# Side-chain replacements in a nanobody against a PqqD family protein

The nanobody covers a mixed surface on a PqqD family protein from Bacillaceae: an exposed strand edge, several acidic side chains, and hydrophobic patches on the neighbouring helices. All structures and binding outcomes here are computed predictions, not measurements.

Target sequence: MKKKIYILKKDIFFDKNPEGIFILSPKGETLILDDEVAMVIWKEFNENSHLTNENLVGKLLIDFNLDVTFKERVENDVTRFFAELLNHGLIEEREYELHESIH

Starting nanobody: QVQLVESGGALVQPGGSLRLSCAASGFTFSRFSTRWYRQAPGKEREWVAGISSRRGRTKYEDSVKGRFTISRDDARNTVYLQMNSLKPEDTAVYYCAKRDSDGFIAEGMYWGQGTQVTVSS

Numbering runs sequentially along each chain, not by an antibody scheme. The nanobody's CDR3 loop lies against the target strand around I32 and the helix carrying F81 and E84, while CDR1, CDR2 and the framework meet target E19, D34 and E36. Each mutant is made from and compared with the baseline, the best design so far. Replacements always belong to the nanobody.

1. F104S/I105V/A106I alters three consecutive CDR3 residues. F104 rests among target D35, A38, D77, R80, F81 and E84; I105 touches target L31, L33, F81, E84, L85 and H88; and A106 pairs its backbone with target I32. The mutant is a poorer predicted binder, with no reliable pose. Shrinking two hydrophobic side chains probably costs packing.

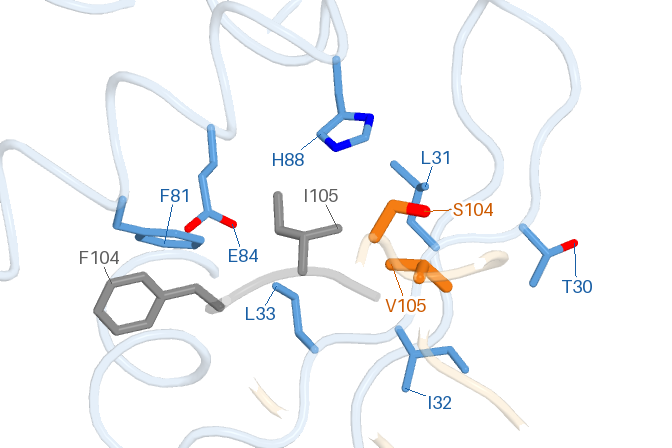
I105V and F104S overlaid on the earlier pose near target L31, L33 and F81, with old side chains gray, new ones orange and target residues blue. Here and below, any dashes link polar atoms that lie close in one sampled model; the text goes by what most predictions agree on, which may be fewer bonds.

2. F104S/M109V combines the same serine with a replacement of M109, which lies against target I32. The pair is expected to hurt, and the nanobody cannot be placed with confidence. Loss of the phenylalanine ring, shared with mutant 1, is the likeliest cause.

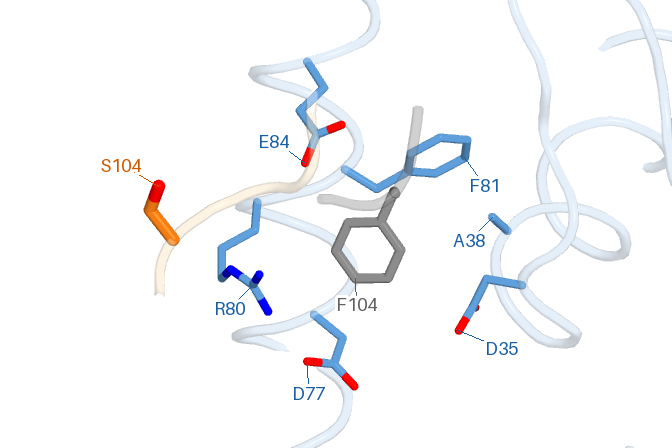
F104S overlaid on the earlier pose among target A38, R80 and F81.

3. G103R/F104L/I105L puts leucine at both hydrophobic positions beside target F81 and arginine at G103, which only grazes target E84. Predicted binding is poorer, and no dependable pose emerges. The leucines preserve hydrophobicity, so shape may matter, or the arginine may be repelled by target R80.

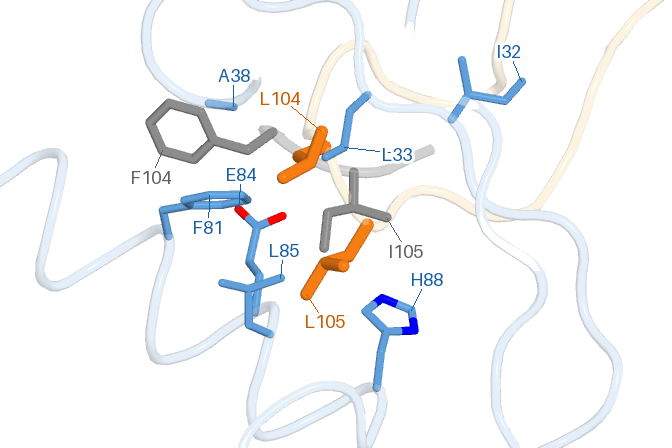
F104L and I105L overlaid on the earlier pose beside target L33, F81 and L85.

4. R99E/F104H/E107I changes the ring at 104 along with R99, which forms a salt bridge to target D34, and E107, which touches target L31 and H88 near the like-charged E29. This is a poorer predicted binder. Its contacts are uncertain, but an acid facing target D34 plausibly turns attraction into repulsion.

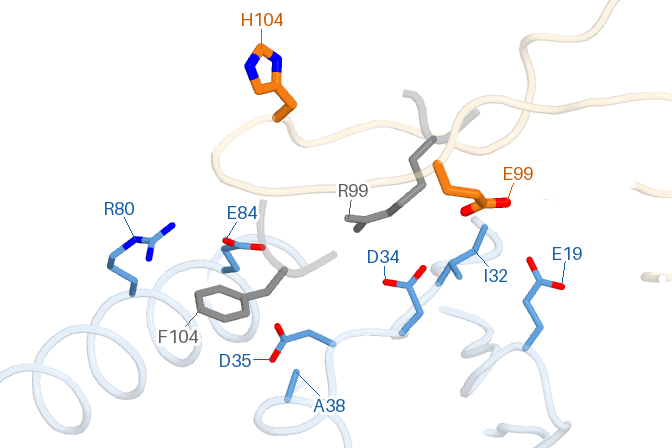
F104H and R99E overlaid on the earlier pose near target D34, D35 and A38.

5. G103K/F104K/M109I introduces lysines at the glycine beside target E84 and the ring against target F81, and alters the methionine on target I32. These replacements are expected to hurt. No trustworthy pose results, though burying a charge where the ring sat is probably costly.

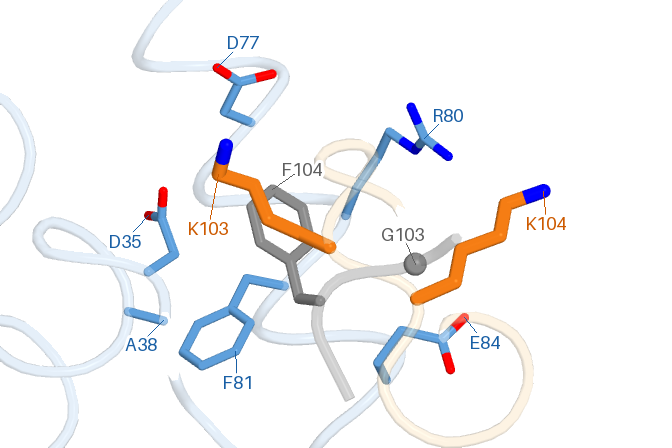
F104K and G103K with target D77, R80, F81 and E84.

6. R35G/R57G/G103Y/F104Y places tyrosines at 103 and 104 and replaces two arginines: R35, bridged to target E19 and D34, and R57, bridged to target E36. Predicted binding is about unchanged. The glycines make no lasting contact, but Y103 lies against target R80 and E84, and Y104 keeps most of the ring's packing while hydrogen bonding to target D77. Gains may offset losses, and the baseline stays.

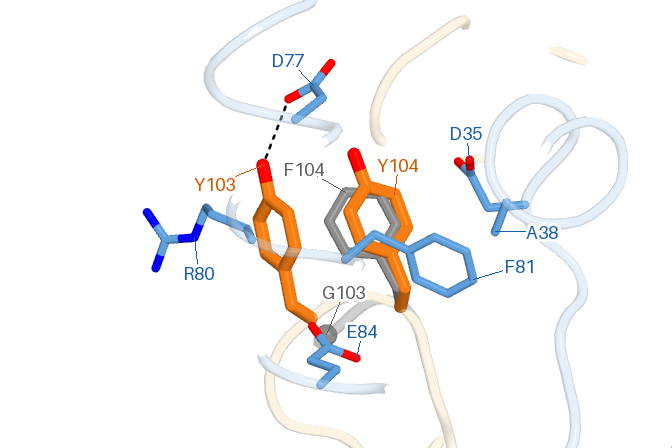
F104Y and G103Y with target D77, R80 and E84.

7. K59V/R99Y/I105W/E107R replaces K59, which brushes target P18 and M39, R99, the partner of target D34, and two residues touching target L31 and H88. The result is a poorer predicted binder without a settled pose. Tryptophan may be too bulky for the isoleucine's site, although the other replacements could contribute.

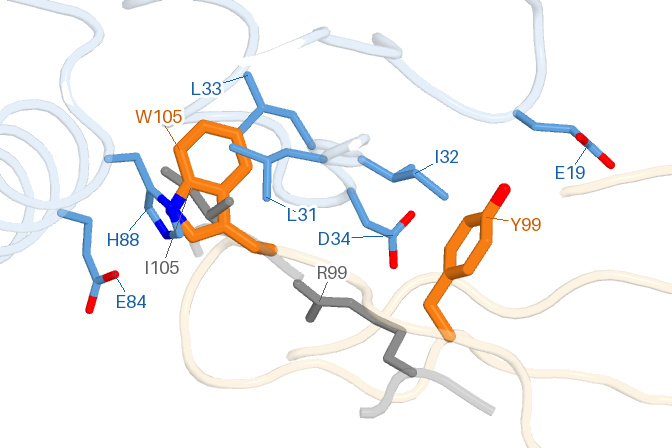
I105W and R99Y with target L31, L33, D34 and H88.

8. T34M/F104L/A106S/E107T changes T34, which has no stable contact, and CDR3 residues meeting target F81, I32 and L31, respectively. The mutant is predicted to bind about as well as the baseline and is not kept. L104 still touches target D35, A38 and F81, S106 retains the backbone bond, and nanobody D102 gains a salt bridge to target R80. An aromatic ring at 104 thus seems dispensable in this setting.

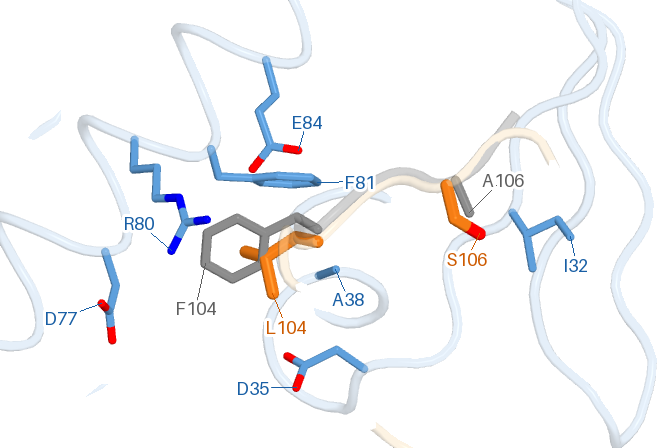
F104L and A106S with target I32, A38 and F81.

9. R55Y/A106S replaces a CDR2 arginine that lacks a steady partner and the alanine paired with target I32. This is a far better predicted binder and becomes the baseline. Y55 lies against target E36, V37, F64, L66 and R73 and hydrogen bonds to target D77, while S106 keeps the backbone pairing. The tyrosine's cover of a hydrophobic patch is the likely reason, though it is not tested alone.

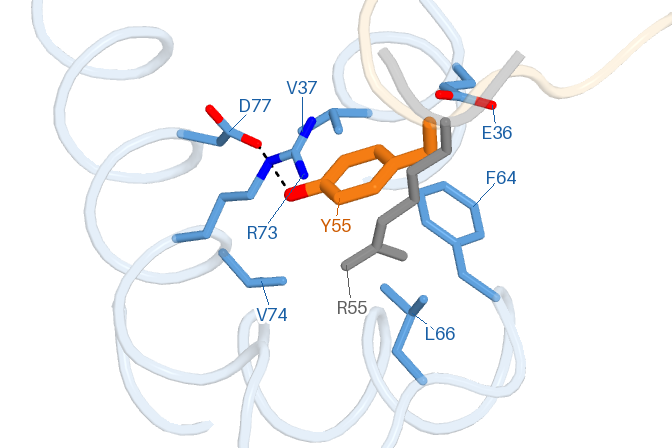
R55Y near target V37, F64, L66 and D77, with the earlier nanobody overlaid on the new pose.

10. S33P/Y55R puts proline at S33, which has no regular contact, and returns the tyrosine on the target's F64 patch to arginine. Predicted binding holds about level, and the baseline is retained. P33 rests on target D34, R55 touches target F64 and bridges to E36, and nanobody R54 reaches target V37 and D77. Together these contacts may compensate for the ring.

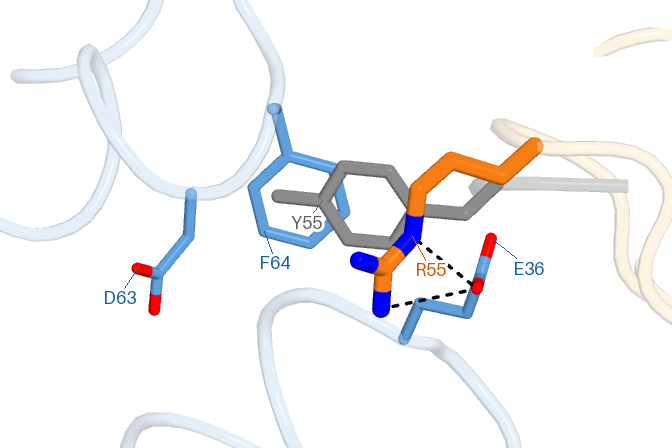
Y55R near target E36, D63 and F64, with the earlier nanobody overlaid on the new pose.

11. R35Y/R54Y/Y55I/I105N changes the arginines bridged to target D34 and D35, the tyrosine on target F64 and the isoleucine against target L31 and F81. The combination is expected to hurt greatly and yields no reliable pose. A polar asparagine in a hydrophobic site is one plausible cause, and removing the salt bridges is another.

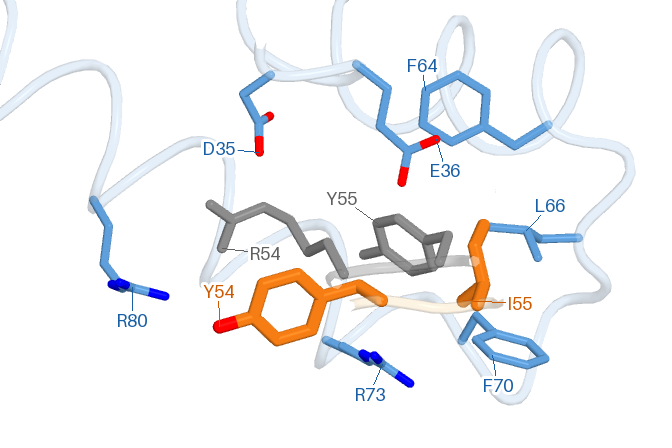
Y55I and R54Y overlaid on the earlier pose near target D35, F64 and R73.

12. Y55R/M109Y again exchanges the tyrosine on the target's F64 patch, now together with M109, which skims target D34. Predicted binding is far poorer. Y109 touches target I32 and hydrogen bonds to D34, but R55 keeps only target F64. The compensating contacts of mutant 10 are missing, which suggests that arginine at 55 depends on its surroundings.

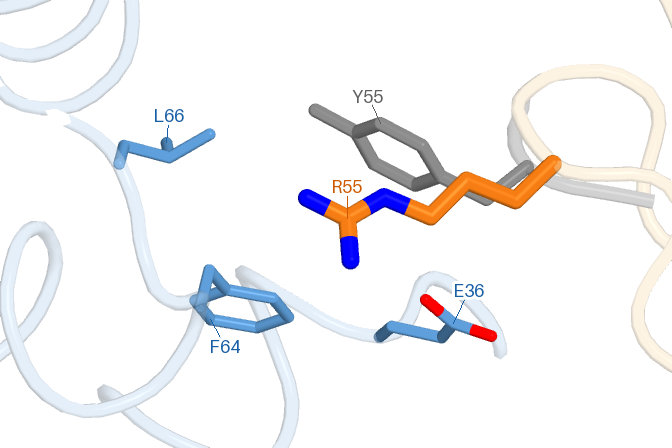
Y55R near target E36, F64 and L66, with the earlier nanobody overlaid on the new pose.

13. R57L/F104E/I105H replaces R57, which contacts target E36 and F64, and both hydrophobic residues beside target F81. The mutant is a much poorer predicted binder whose placement is uncertain. Glutamate at 104 would bring negative charge near target D35, D77 and E84, and histidine probably suits the isoleucine's site badly.

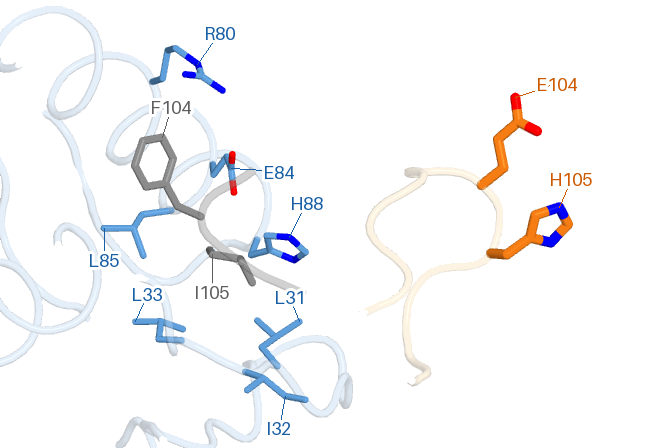
F104E and I105H overlaid on the earlier pose near target L31, E84 and L85.

14. R54L/Y55G/M109Y changes R54, which bridges to target D35 but sits near the like-charged R80, along with Y55 on the target's F64 patch and M109 beside target D34. The set is expected to help and becomes the baseline. L54 nestles against target V37, L66, F70 and R73, G55 makes little contact, and Y109 hydrogen bonds to target D34. Leucine appears to take over the hydrophobic role from position 55, perhaps aided by glycine's flexibility.

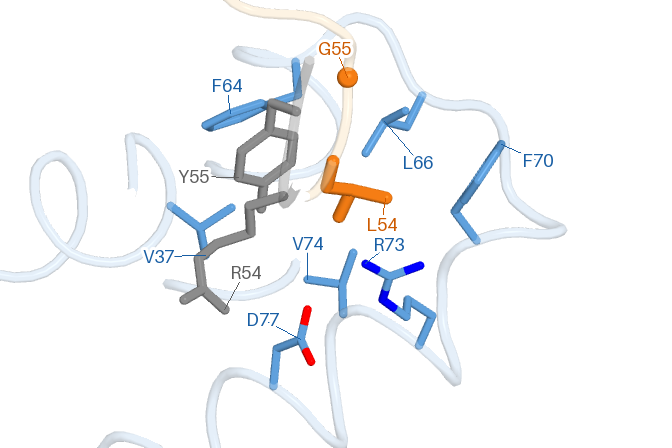
R54L and Y55G near target V37, L66 and F70, with the earlier nanobody overlaid on the new pose.

15. S33R/S53K exchanges two hydrogen-bonding serines, S33 at target D34 and D35 and S53 at target D35 and R73. A far poorer predicted binder results. K53 bridges to target D35, but R33 makes only glancing contacts and nanobody L54 loses target L66. Despite their complementary charge, the long side chains probably disturb a close fit.

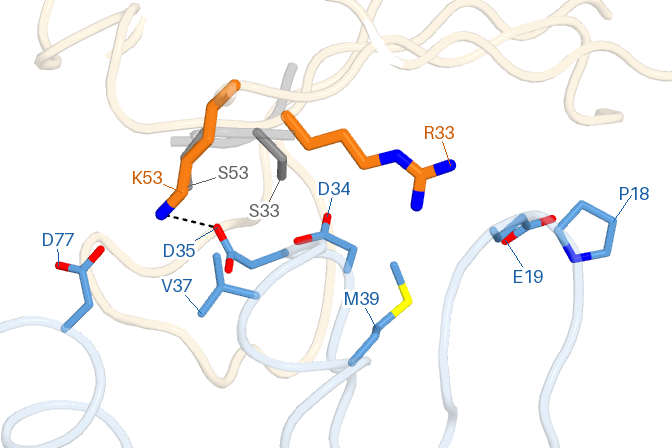
S33R and S53K with target E19, D34 and D35.

16. S52T/R57K/G103D/I105A alters S52 and G103, both in only light contact, R57, bridged to target E36, and I105, set against target L31, F81, E84 and H88. These replacements are expected to hurt severely. With no dependable pose the cause is uncertain, but alanine would leave much of the isoleucine's site empty.

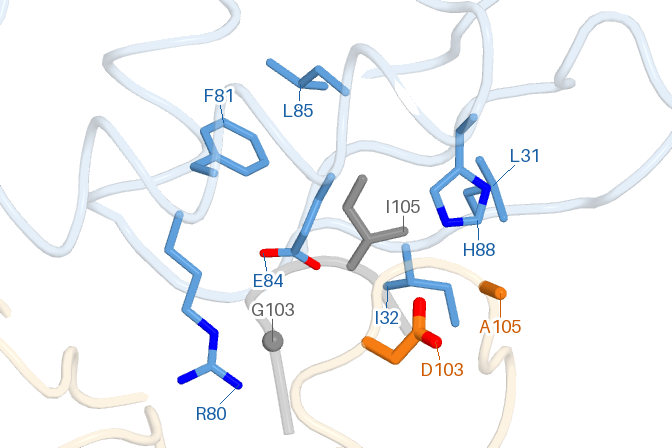
I105A and G103D overlaid on the earlier pose near target L31, R80 and F81.

17. L54W/R57H/Y109K replaces the leucine on target V37 and L66, the arginine paired with target E36 and the tyrosine bonded to target D34. Predicted binding is much poorer. Yet W54 packs broadly, reaching target L60 and V74, H57 touches target F64, and K109 bridges to target E19 and D34. Apart from losses such as the salt bridge at 57, the contacts do little to explain the outcome.

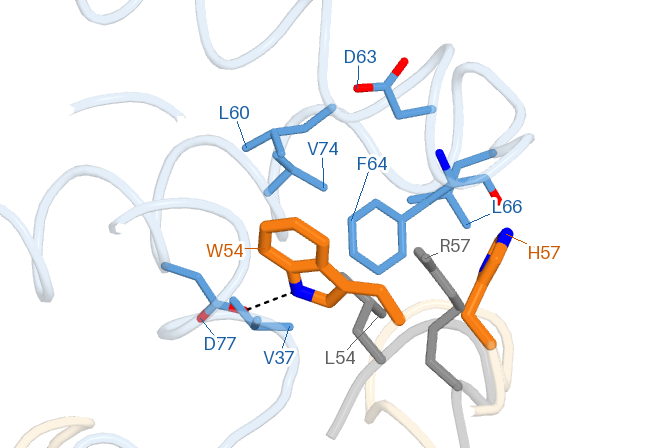
L54W and R57H with target V37, L60, F64 and V74.

18. S53D/L54Q changes the serine bonded to target D35 and the leucine against target V37, L66 and F70. The mutant is a far poorer predicted binder. D53 has no lasting contact, and Q54 merely brushes target R73. The aspartate is probably repelled by target D35, while glutamine is a weak substitute on a hydrophobic patch.

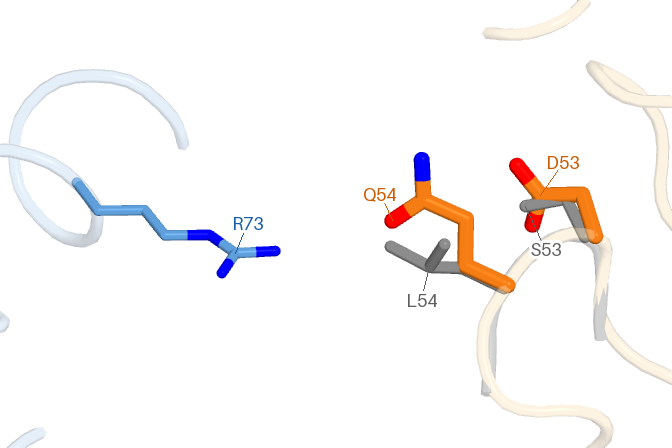
L54Q and S53D near target R73, with the earlier nanobody overlaid on the new pose.

19. S33P/R35K/G55R/G103D replaces S33 and R35, both engaged with target D34, and two glycines, G55 near target F64 and G103 near target R80 and E84. This is a better predicted binder and is adopted. P33 rests on target D34, and K35 preserves the salt bridge there. R55 lies against target F64 and bridges to E36, while D103 bridges to target R80 despite the nearby E84. The added charge pairs may explain the gain, although no replacement is isolated.

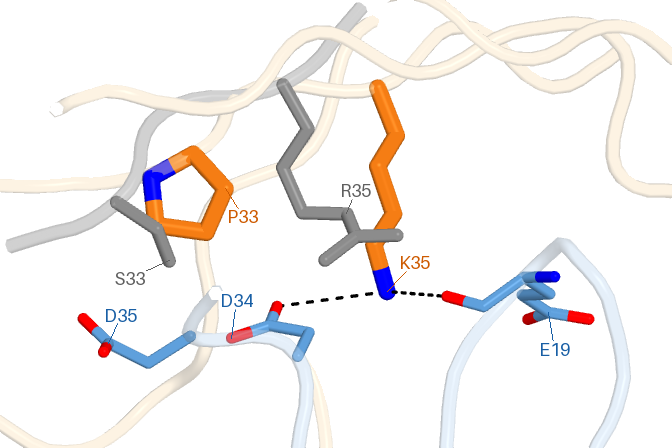
R35K and S33P with target E19, D34 and D35.

Mutant 19 is the best design overall, a far better predicted binder than the start, with a confidently modelled interface. It carries S33P/R35K/R54L/G103D/A106S/M109Y, and position 55 is back to its original arginine.

Final nanobody: QVQLVESGGALVQPGGSLRLSCAASGFTFSRFPTKWYRQAPGKEREWVAGISSLRGRTKYEDSVKGRFTISRDDARNTVYLQMNSLKPEDTAVYYCAKRDSDDFISEGYYWGQGTQVTVSS

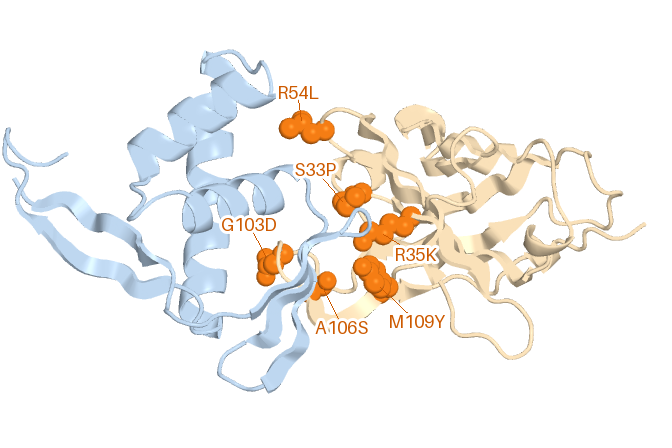
The final complex, with the target pale blue, the nanobody pale orange and side chains that differ from the start as orange spheres.

The predictions favor a hydrophobic CDR3 anchor beside target F81. Position 104 suits phenylalanine, with tyrosine or leucine tolerated in some combinations. Position 105 is best left as isoleucine: every mutant that changes it is a poorer predicted binder, although none changes it alone. Position 106 meets target I32 through its backbone and accepts alanine or serine.

They also favor CDR2 cover of the target patch around V37, F64 and L66, by tyrosine at 55 or leucine at 54. Around these anchors, the preferred design matches charges, with K35 and R99 facing target D34, R55 facing target E36, and D103 facing target R80. Arginine at 55 fares best alongside proline at 33. Framework Y37 and W47 contact the target's E19 loop but are not varied.

The predictions disfavor combinations with small polar or charged residues at 104, long basic side chains at 33 and 53, or an acid at 53 beside a polar residue at 54. On this acidic surface, positive charge appears useful only where the side chain also fits.